The binder covers a patch of strands, loops and helices on its target, bacterial 30S ribosomal protein S5 alanine N-acetyltransferase. This surface mixes nonpolar side chains with polar and acidic ones.

Target sequence: MDRVLLAPPQPEDYRQWADLRRESRAFLEPWEPVWPNDALSRAGFVRRISYQCQEWNADRSYHLMIWRTEDAALLGGIAMTNIRRGVAQAGMVGYWLGQQFTGQGYMAEALAAAIDFGFTDLGLNRIEAATMPHNEASRRLLMRAGFAEEGVASDYLKIAGEWQDHVLYGLPRRRWAPGGNTASIHTGDPDFI

Starting minibinder, 63 residues: MDRMEALLARLKARSGSGSKRIQAFIPLAEMFLRYRDNNKVNKFMAKQFDRYADYIERRLEAD

Modelled complex:
Amino acid sequence: MDRVLLAPPQPEDYRQWADLRRESRAFLEPWEPVWPNDALSRAGFVRRISYQCQEWNADRSYHLMIWRTEDAALLGGIAMTNIRRGVAQAGMVGYWLGQQFTGQGYMAEALAAAIDFGFTDLGLNRIEAATMPHNEASRRLLMRAGFAEEGVASDYLKIAGEWQDHVLYGLPRRRWAPGGNTASIHTGDPDFI
Amino acid sequence: MDRMEALLARLKARSGSGSKRIQAFIPLAEMFLRYRDNNKVNKFMAKQFDRYADYIERRLEAD
Repeated sequence: MDRVLLAPPQPEDYRQWADLRRESRAFLEPWEPVWPNDALSRAGFVRRISYQCQEWNADRSYHLMIWRTEDAALLGGIAMTNIRRGVAQAGMVGYWLGQQFTGQGYMAEALAAAIDFGFTDLGLNRIEAATMPHNEASRRLLMRAGFAEEGVASDYLKIAGEWQDHVLYGLPRRRWAPGGNTASIHTGDPDFI
Repeated sequence: MDRMEALLARLKARSGSGSKRIQAFIPLAEMFLRYRDNNKVNKFMAKQFDRYADYIERRLEAD
């Protein structure tokens, strides 16, 4: 599918990003760590992008904006983080979508592109994800992308002010079927994180 | 990276007579050119540039 493209953030993205985050705040907050007071400031955004550029260059994390090809709308973000090399060769994927863009299959397309990036450009052997047990949309998204449930991490992350259990998912490269899982994209399910 | 510049020029040349769908490609094409101008182009971004350039060309041919 060519409805979305991924690109690293730039300072010029700030206004679209801030508007989308603000419009989606109530939708996103239950699934995210507590937002700092300056979460939507331009200065904070520019500092974060600079830090993310350093992380990219150091092979530690890779942050991307999700753009819609037909009208240049910013849809959300997706990142490959916690890169571990040596005997692991693994990374973790996390993502979020603006509220108005959910339920249309965009995150499935973005996730497929991020998985391709992780396996072909980064040379990873496995990609991991974690989501809260009641996040049914994210769990279905991960399973349709080929991830398998691998366990539960107790009190794994502090989300919305509370330590939360997460279900752990993994996708080893040998199980990755490029293009083979896209036929099952569901447009009616909301995408989270 | 002359390809995306040439495509952007073609899009702008059609702005007075082209369809609204074609004009919608201008902002993202400009975003990719700003990325190239502001950052070191890497292999991943080169692939994304080519994907979007291919998309624009297909849409121009259908117009």

All structures and binding outcomes here are computational estimates, and none has been measured. Each design is made from the reference, the best design so far, and compared with it. Residues belong to the binder unless marked as the target's.

What happens when Arg51, in helix 3, changes to Lys?

Prediction: The design is predicted to bind better and becomes the reference. Arg51 rests against target Leu5, whereas Lys51 has no steady partner. The benefit may be indirect, since Met31 gains contact with target Ala7.

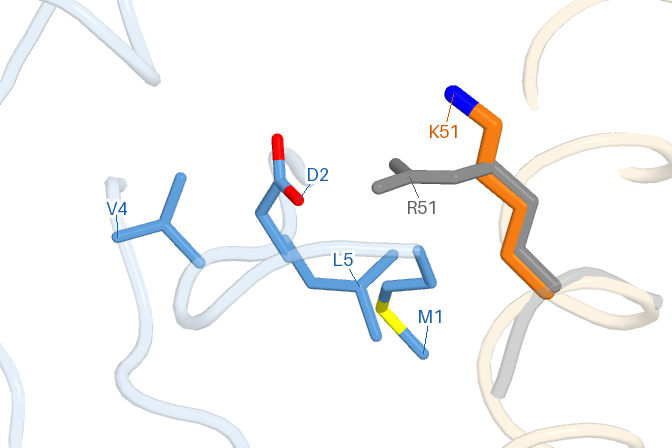
Arg51 to Lys, with the old side chain gray, the new one orange, and target Met1, Asp2, Val4 and Leu5 blue. In every panel, a dashed line is a polar contact in that particular model; the text counts only contacts that most of the models share.

How does Phe25 to Ser, in helix 2, affect binding?

Prediction: Binding is predicted to be worse. The small serine loses the ring's contact with target Glu70, and backbone hydrogen bonds from Met31 and Tyr35 to target Gln10 disappear. The ring may help position the helix.

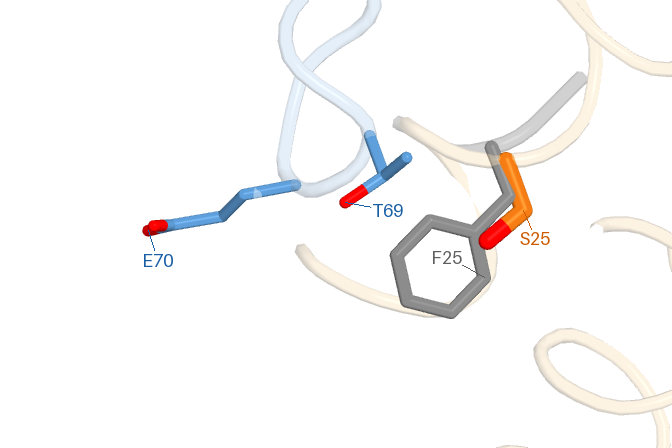
Phe25 to Ser, beside target Thr69 and Glu70.

What comes of combining Pro27 to Gln, Tyr35 to Leu and Lys47 to Arg?

Prediction: This combination is predicted to bind better, and all three substitutions carry forward. In helix 2, Gln27 adds a hydrogen bond to target Gln16, while Leu35 stays against target Pro8 and Gln10 without tyrosine's backbone hydrogen bond. In helix 3, arginine's broad charged group extends the salt bridging from target Asp121 to Asp116 as well. Their separate contributions are unknown.

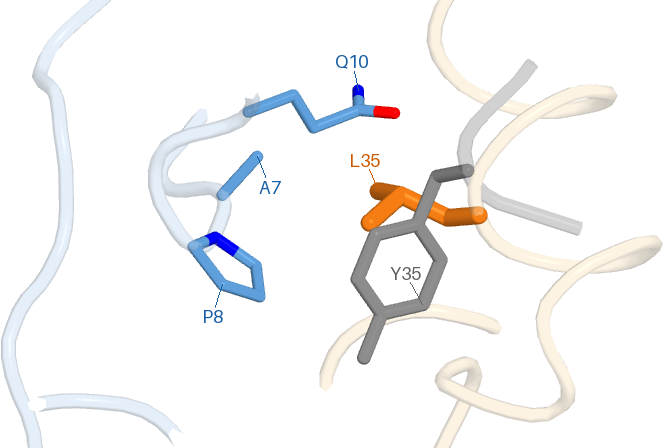
Tyr35 to Leu, beside target Ala7, Pro8 and Gln10.

What about Leu35 to Met, Phe44 to Val and Tyr55 to Trp?

Prediction: The design is predicted to bind far worse. Met35 keeps leucine's partners, but in helix 3 the smaller Val44 trades target Leu6 and Ala113 for Trp56 and Leu122, and Trp55 moves from target Met1 to Asp2 and Thr69. The binder shifts, and Gln48 loses its hydrogen bond to the target Leu6 backbone.

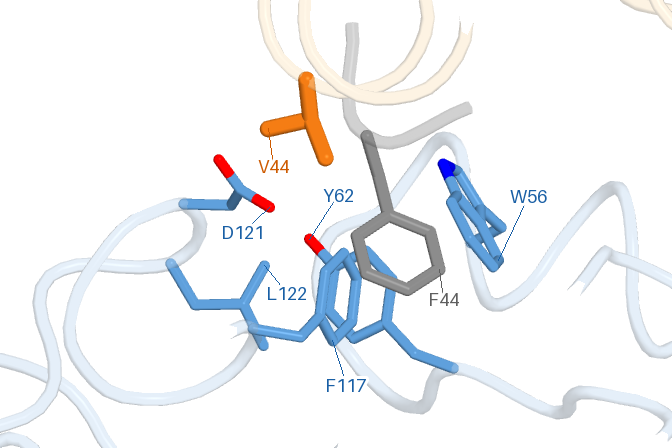
Phe44 to Val near target Trp56, Phe117 and Leu122, with the old binder overlaid on the new pose.

How do Ala13 to Arg, Met31 to Ala and Met45 to Leu fare?

Prediction: Together they are predicted to bind much worse. Position 13, in helix 1, stays off the interface, and Leu45 touches target Pro8 as methionine does. Ala31 cannot reach target Ala7 and Trp67, a plausible cost, though not tested alone.

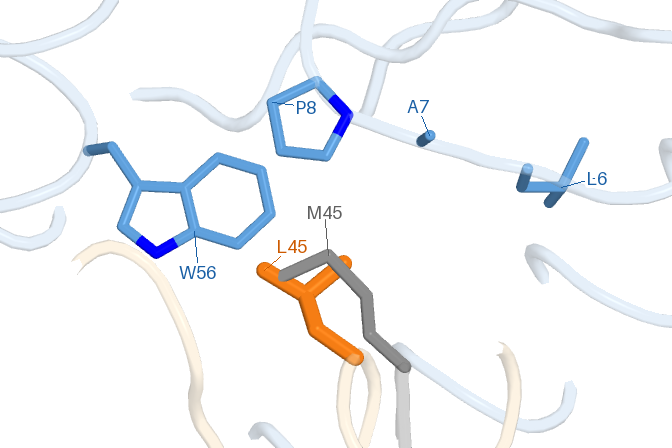
Met45 to Leu, near target Leu6, Ala7, Pro8 and Trp56.

What does Asn42 to Leu do in the loop before helix 3?

Prediction: Far worse binding is predicted. Asn42 only grazes target Trp56 and Phe117, and Leu42 makes no lasting contact, so local contacts explain little. Asparagine may support a loop shape that leucine disfavors.

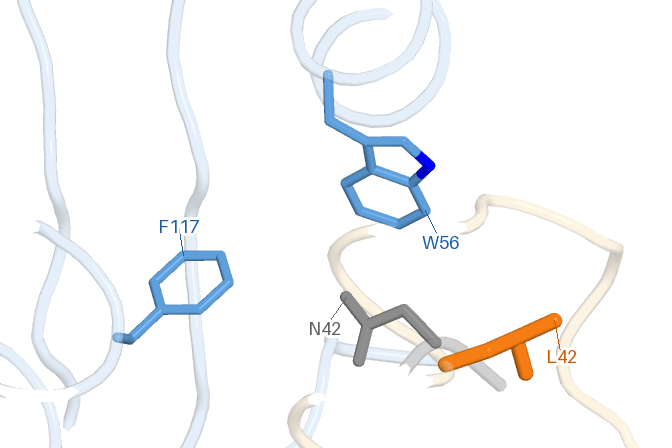
Asn42 to Leu, near target Trp56 and Phe117.

What follows from Arg34 to Leu, in helix 2?

Prediction: The design is predicted to bind worse. Leu34 lies against target Gln10 and Glu12 but cannot replace arginine's salt bridge to Glu12, suggesting that charge matters here.

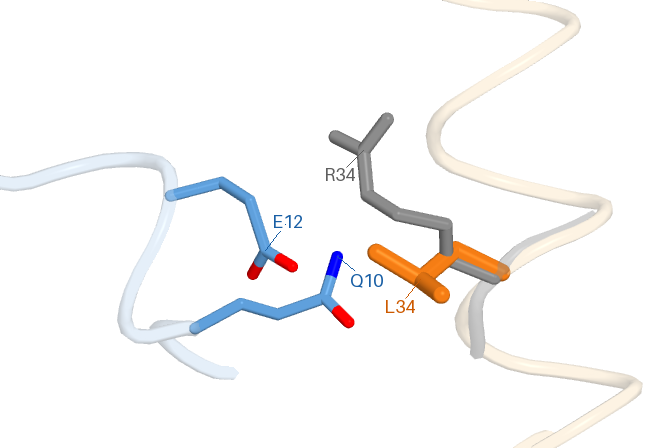
Arg34 to Leu, beside target Gln10 and Glu12.

What if Arg21 to Lys, Leu35 to Phe and Arg47 to Tyr come together?

Prediction: Predicted binding is much worse. Either residue at 21 only brushes target Glu70, and Phe35 keeps target Pro8 but loses Gln10. Neutral Tyr47 gives up the salt bridges to target Asp116 and Asp121, probably part of the cost.

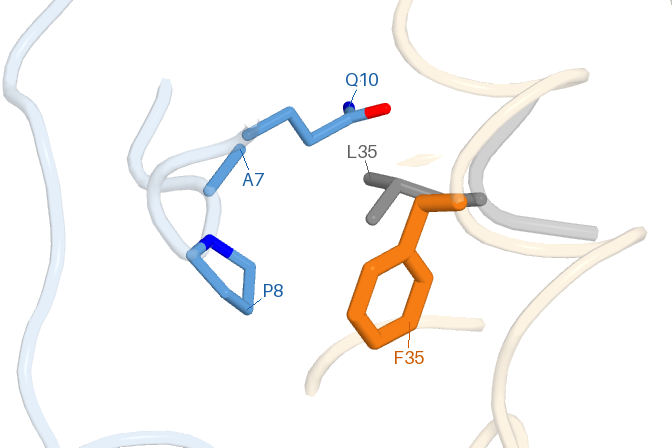
Leu35 to Phe, beside target Ala7, Pro8 and Gln10.

How does Arg21 to Leu with Arg47 to His compare?

Prediction: This pair is also predicted to bind far worse. Position 21 remains marginal, while the shorter, mostly neutral His47 loses target Asp116 and Asp121. That again points to the salt bridges, although both designs also lose the bond from Gln27 to target Gln16.

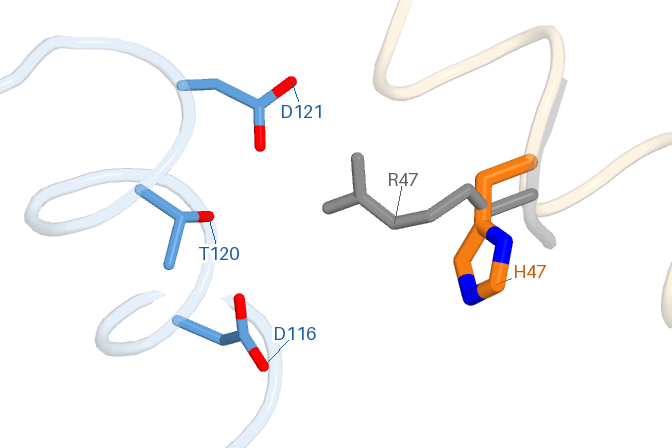
Arg47 to His, near target Asp116, Thr120 and Asp121.

What is the effect of Phe25 to Leu, Met31 to Arg and Leu35 to Phe?

Prediction: The design is predicted to bind worse. Position 25 stays peripheral, Arg31 adds a salt bridge to target Asp13, and Phe35 adds a backbone hydrogen bond to target Gln10. Losses elsewhere may outweigh these: Ala24, Leu28 and Gln48 part from target Ala72, Thr69 and Leu5, respectively.

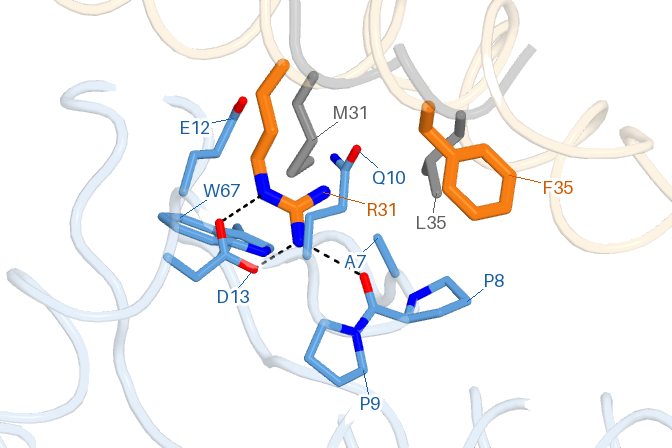
Met31 to Arg and Leu35 to Phe, near target Pro8, Gln10, Asp13 and Trp67.

Where does Ala24 to Phe with Arg34 to Gln lead?

Prediction: Much worse binding is expected. In helix 2, Phe24 exchanges target Asp71 for Trp67, and neutral Gln34 loses the salt bridge to target Glu12. The binder shifts and Leu28 leaves target Trp67, perhaps displaced by the new ring.

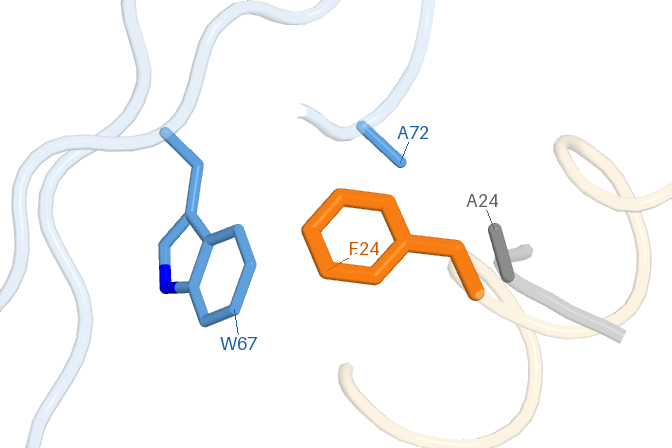
Ala24 to Phe near target Trp67 and Ala72, with the old binder overlaid on the new pose.

What about Ala24 to Tyr with Gln48 to Leu?

Prediction: The design is predicted to bind far worse. It has no reliable modelled placement, so its contacts are unknown. In the reference, Ala24 fits against target Asp71 and Ala72, where tyrosine may be too large. Gln48, in helix 3, hydrogen bonds to the target Leu6 backbone, which a leucine side chain cannot do.

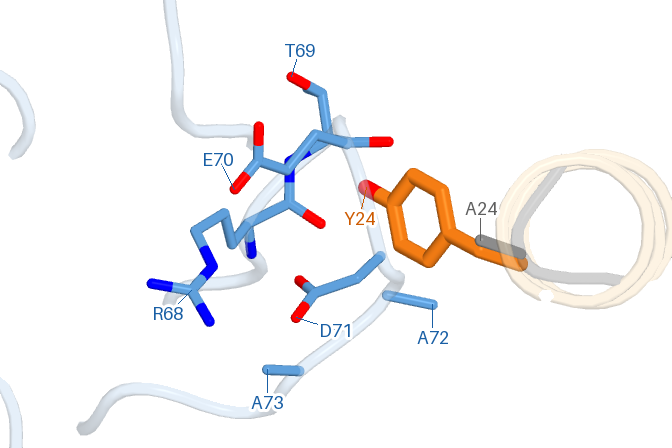
Ala24 to Tyr, overlaid on the reference pose, near target Asp71 and Ala72.

And Ala24 to Val with Gln48 to Asp?

Prediction: Again, binding is predicted to be far worse. The placement is too uncertain to assign contacts. Branched valine may crowd the target loop at Ala72, and aspartate may be too short to reach the target Leu6 backbone.

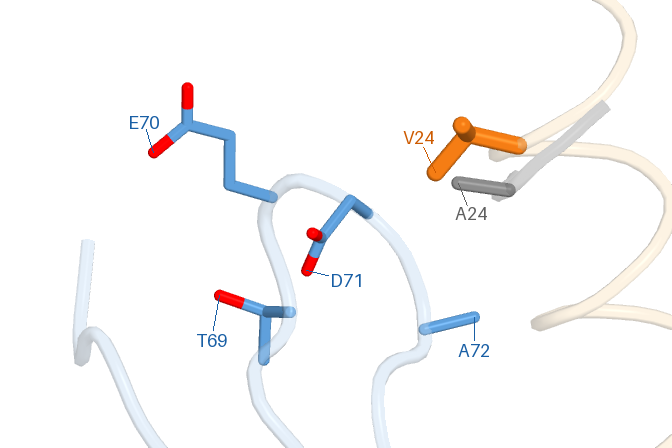
Ala24 to Val, near target Thr69, Glu70, Asp71 and Ala72.

What do Asn38 to Gln and Lys40 to Arg do?

Prediction: The pair is predicted to bind better and gives the new reference. At the end of helix 2, the longer Gln38 makes a hydrogen bond to target Gln10 that asparagine lacks, and Arg34 bonds there too. In the following loop, Arg40 settles against target Cys53, which lysine only skims. Either substitution could be responsible.

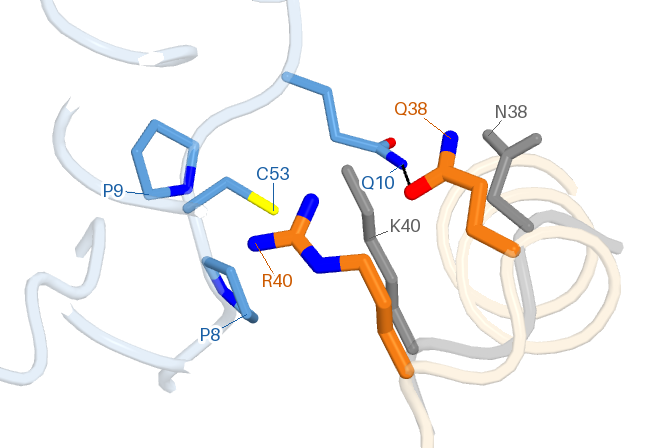
Asn38 to Gln and Lys40 to Arg, near target Pro8, Gln10 and Cys53.

How do Leu28 to Lys and Leu35 to Ile, both in helix 2, turn out?

Prediction: This design is predicted to bind much worse. Lys28 retains target Trp67 and Ala72 but brings charge to a nonpolar spot, and Met31 loses target Trp67. Ile35, branched closer to the backbone, scarcely reaches target Pro8 and Gln10. Both changes may contribute.

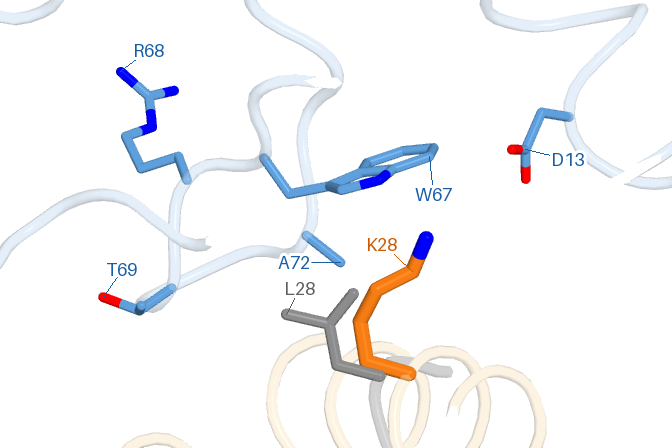
Leu28 to Lys, near target Asp13, Trp67 and Ala72.

What happens with Gln38 to Tyr?

Prediction: Worse binding is predicted. The ring meets target Pro8, Cys53 and Trp56 and hydrogen bonds to the target Pro9 backbone. However, positions 34 and 38 lose their hydrogen bonds to target Gln10, which may be worth more than the added packing.

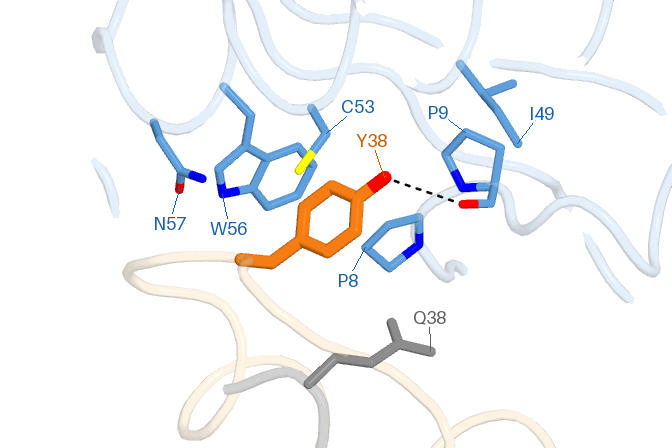
Gln38 to Tyr near target Pro8, Pro9, Cys53 and Trp56, with the old binder overlaid on the new pose.

The best design overall carries Pro27 to Gln, Tyr35 to Leu, Asn38 to Gln, Lys40 to Arg, Lys47 to Arg and Arg51 to Lys. It is predicted to bind far better than the start, with a confidently modelled interface.

Final sequence: MDRMEALLARLKARSGSGSKRIQAFIQLAEMFLRLRDQNRVNKFMARQFDKYADYIERRLEAD

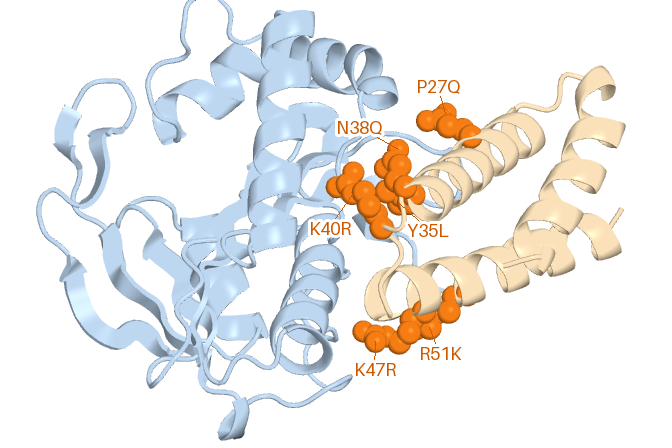
The final complex, with the target pale blue, the binder pale orange and the substituted side chains as orange spheres.

What does this target want from a binder?

The predictions favor a nonpolar center: Leu28 and Met31 on target Trp67, Leu35 and Met45 on target Pro8, and a large ring at 44 against target Leu6, Ala113 and Phe117. Around it, they favor long positive side chains, with Arg34 facing target Glu12, Arg47 facing target Asp116 and Asp121, and Lys51 facing target Asp2. Glutamines at 27, 38 and 48 supply hydrogen bonds to target Gln16, Gln10 and the Leu6 backbone, respectively.

Single substitutions support keeping Phe25, Arg34, Gln38, Asn42 and Lys51. Less directly, combined substitutions argue against bulk at 24, charge at 28, smaller side chains at 31 or 44, a neutral residue at 47, and replacing Gln48. New contacts do not reliably improve predicted binding when they come at the expense of existing ones.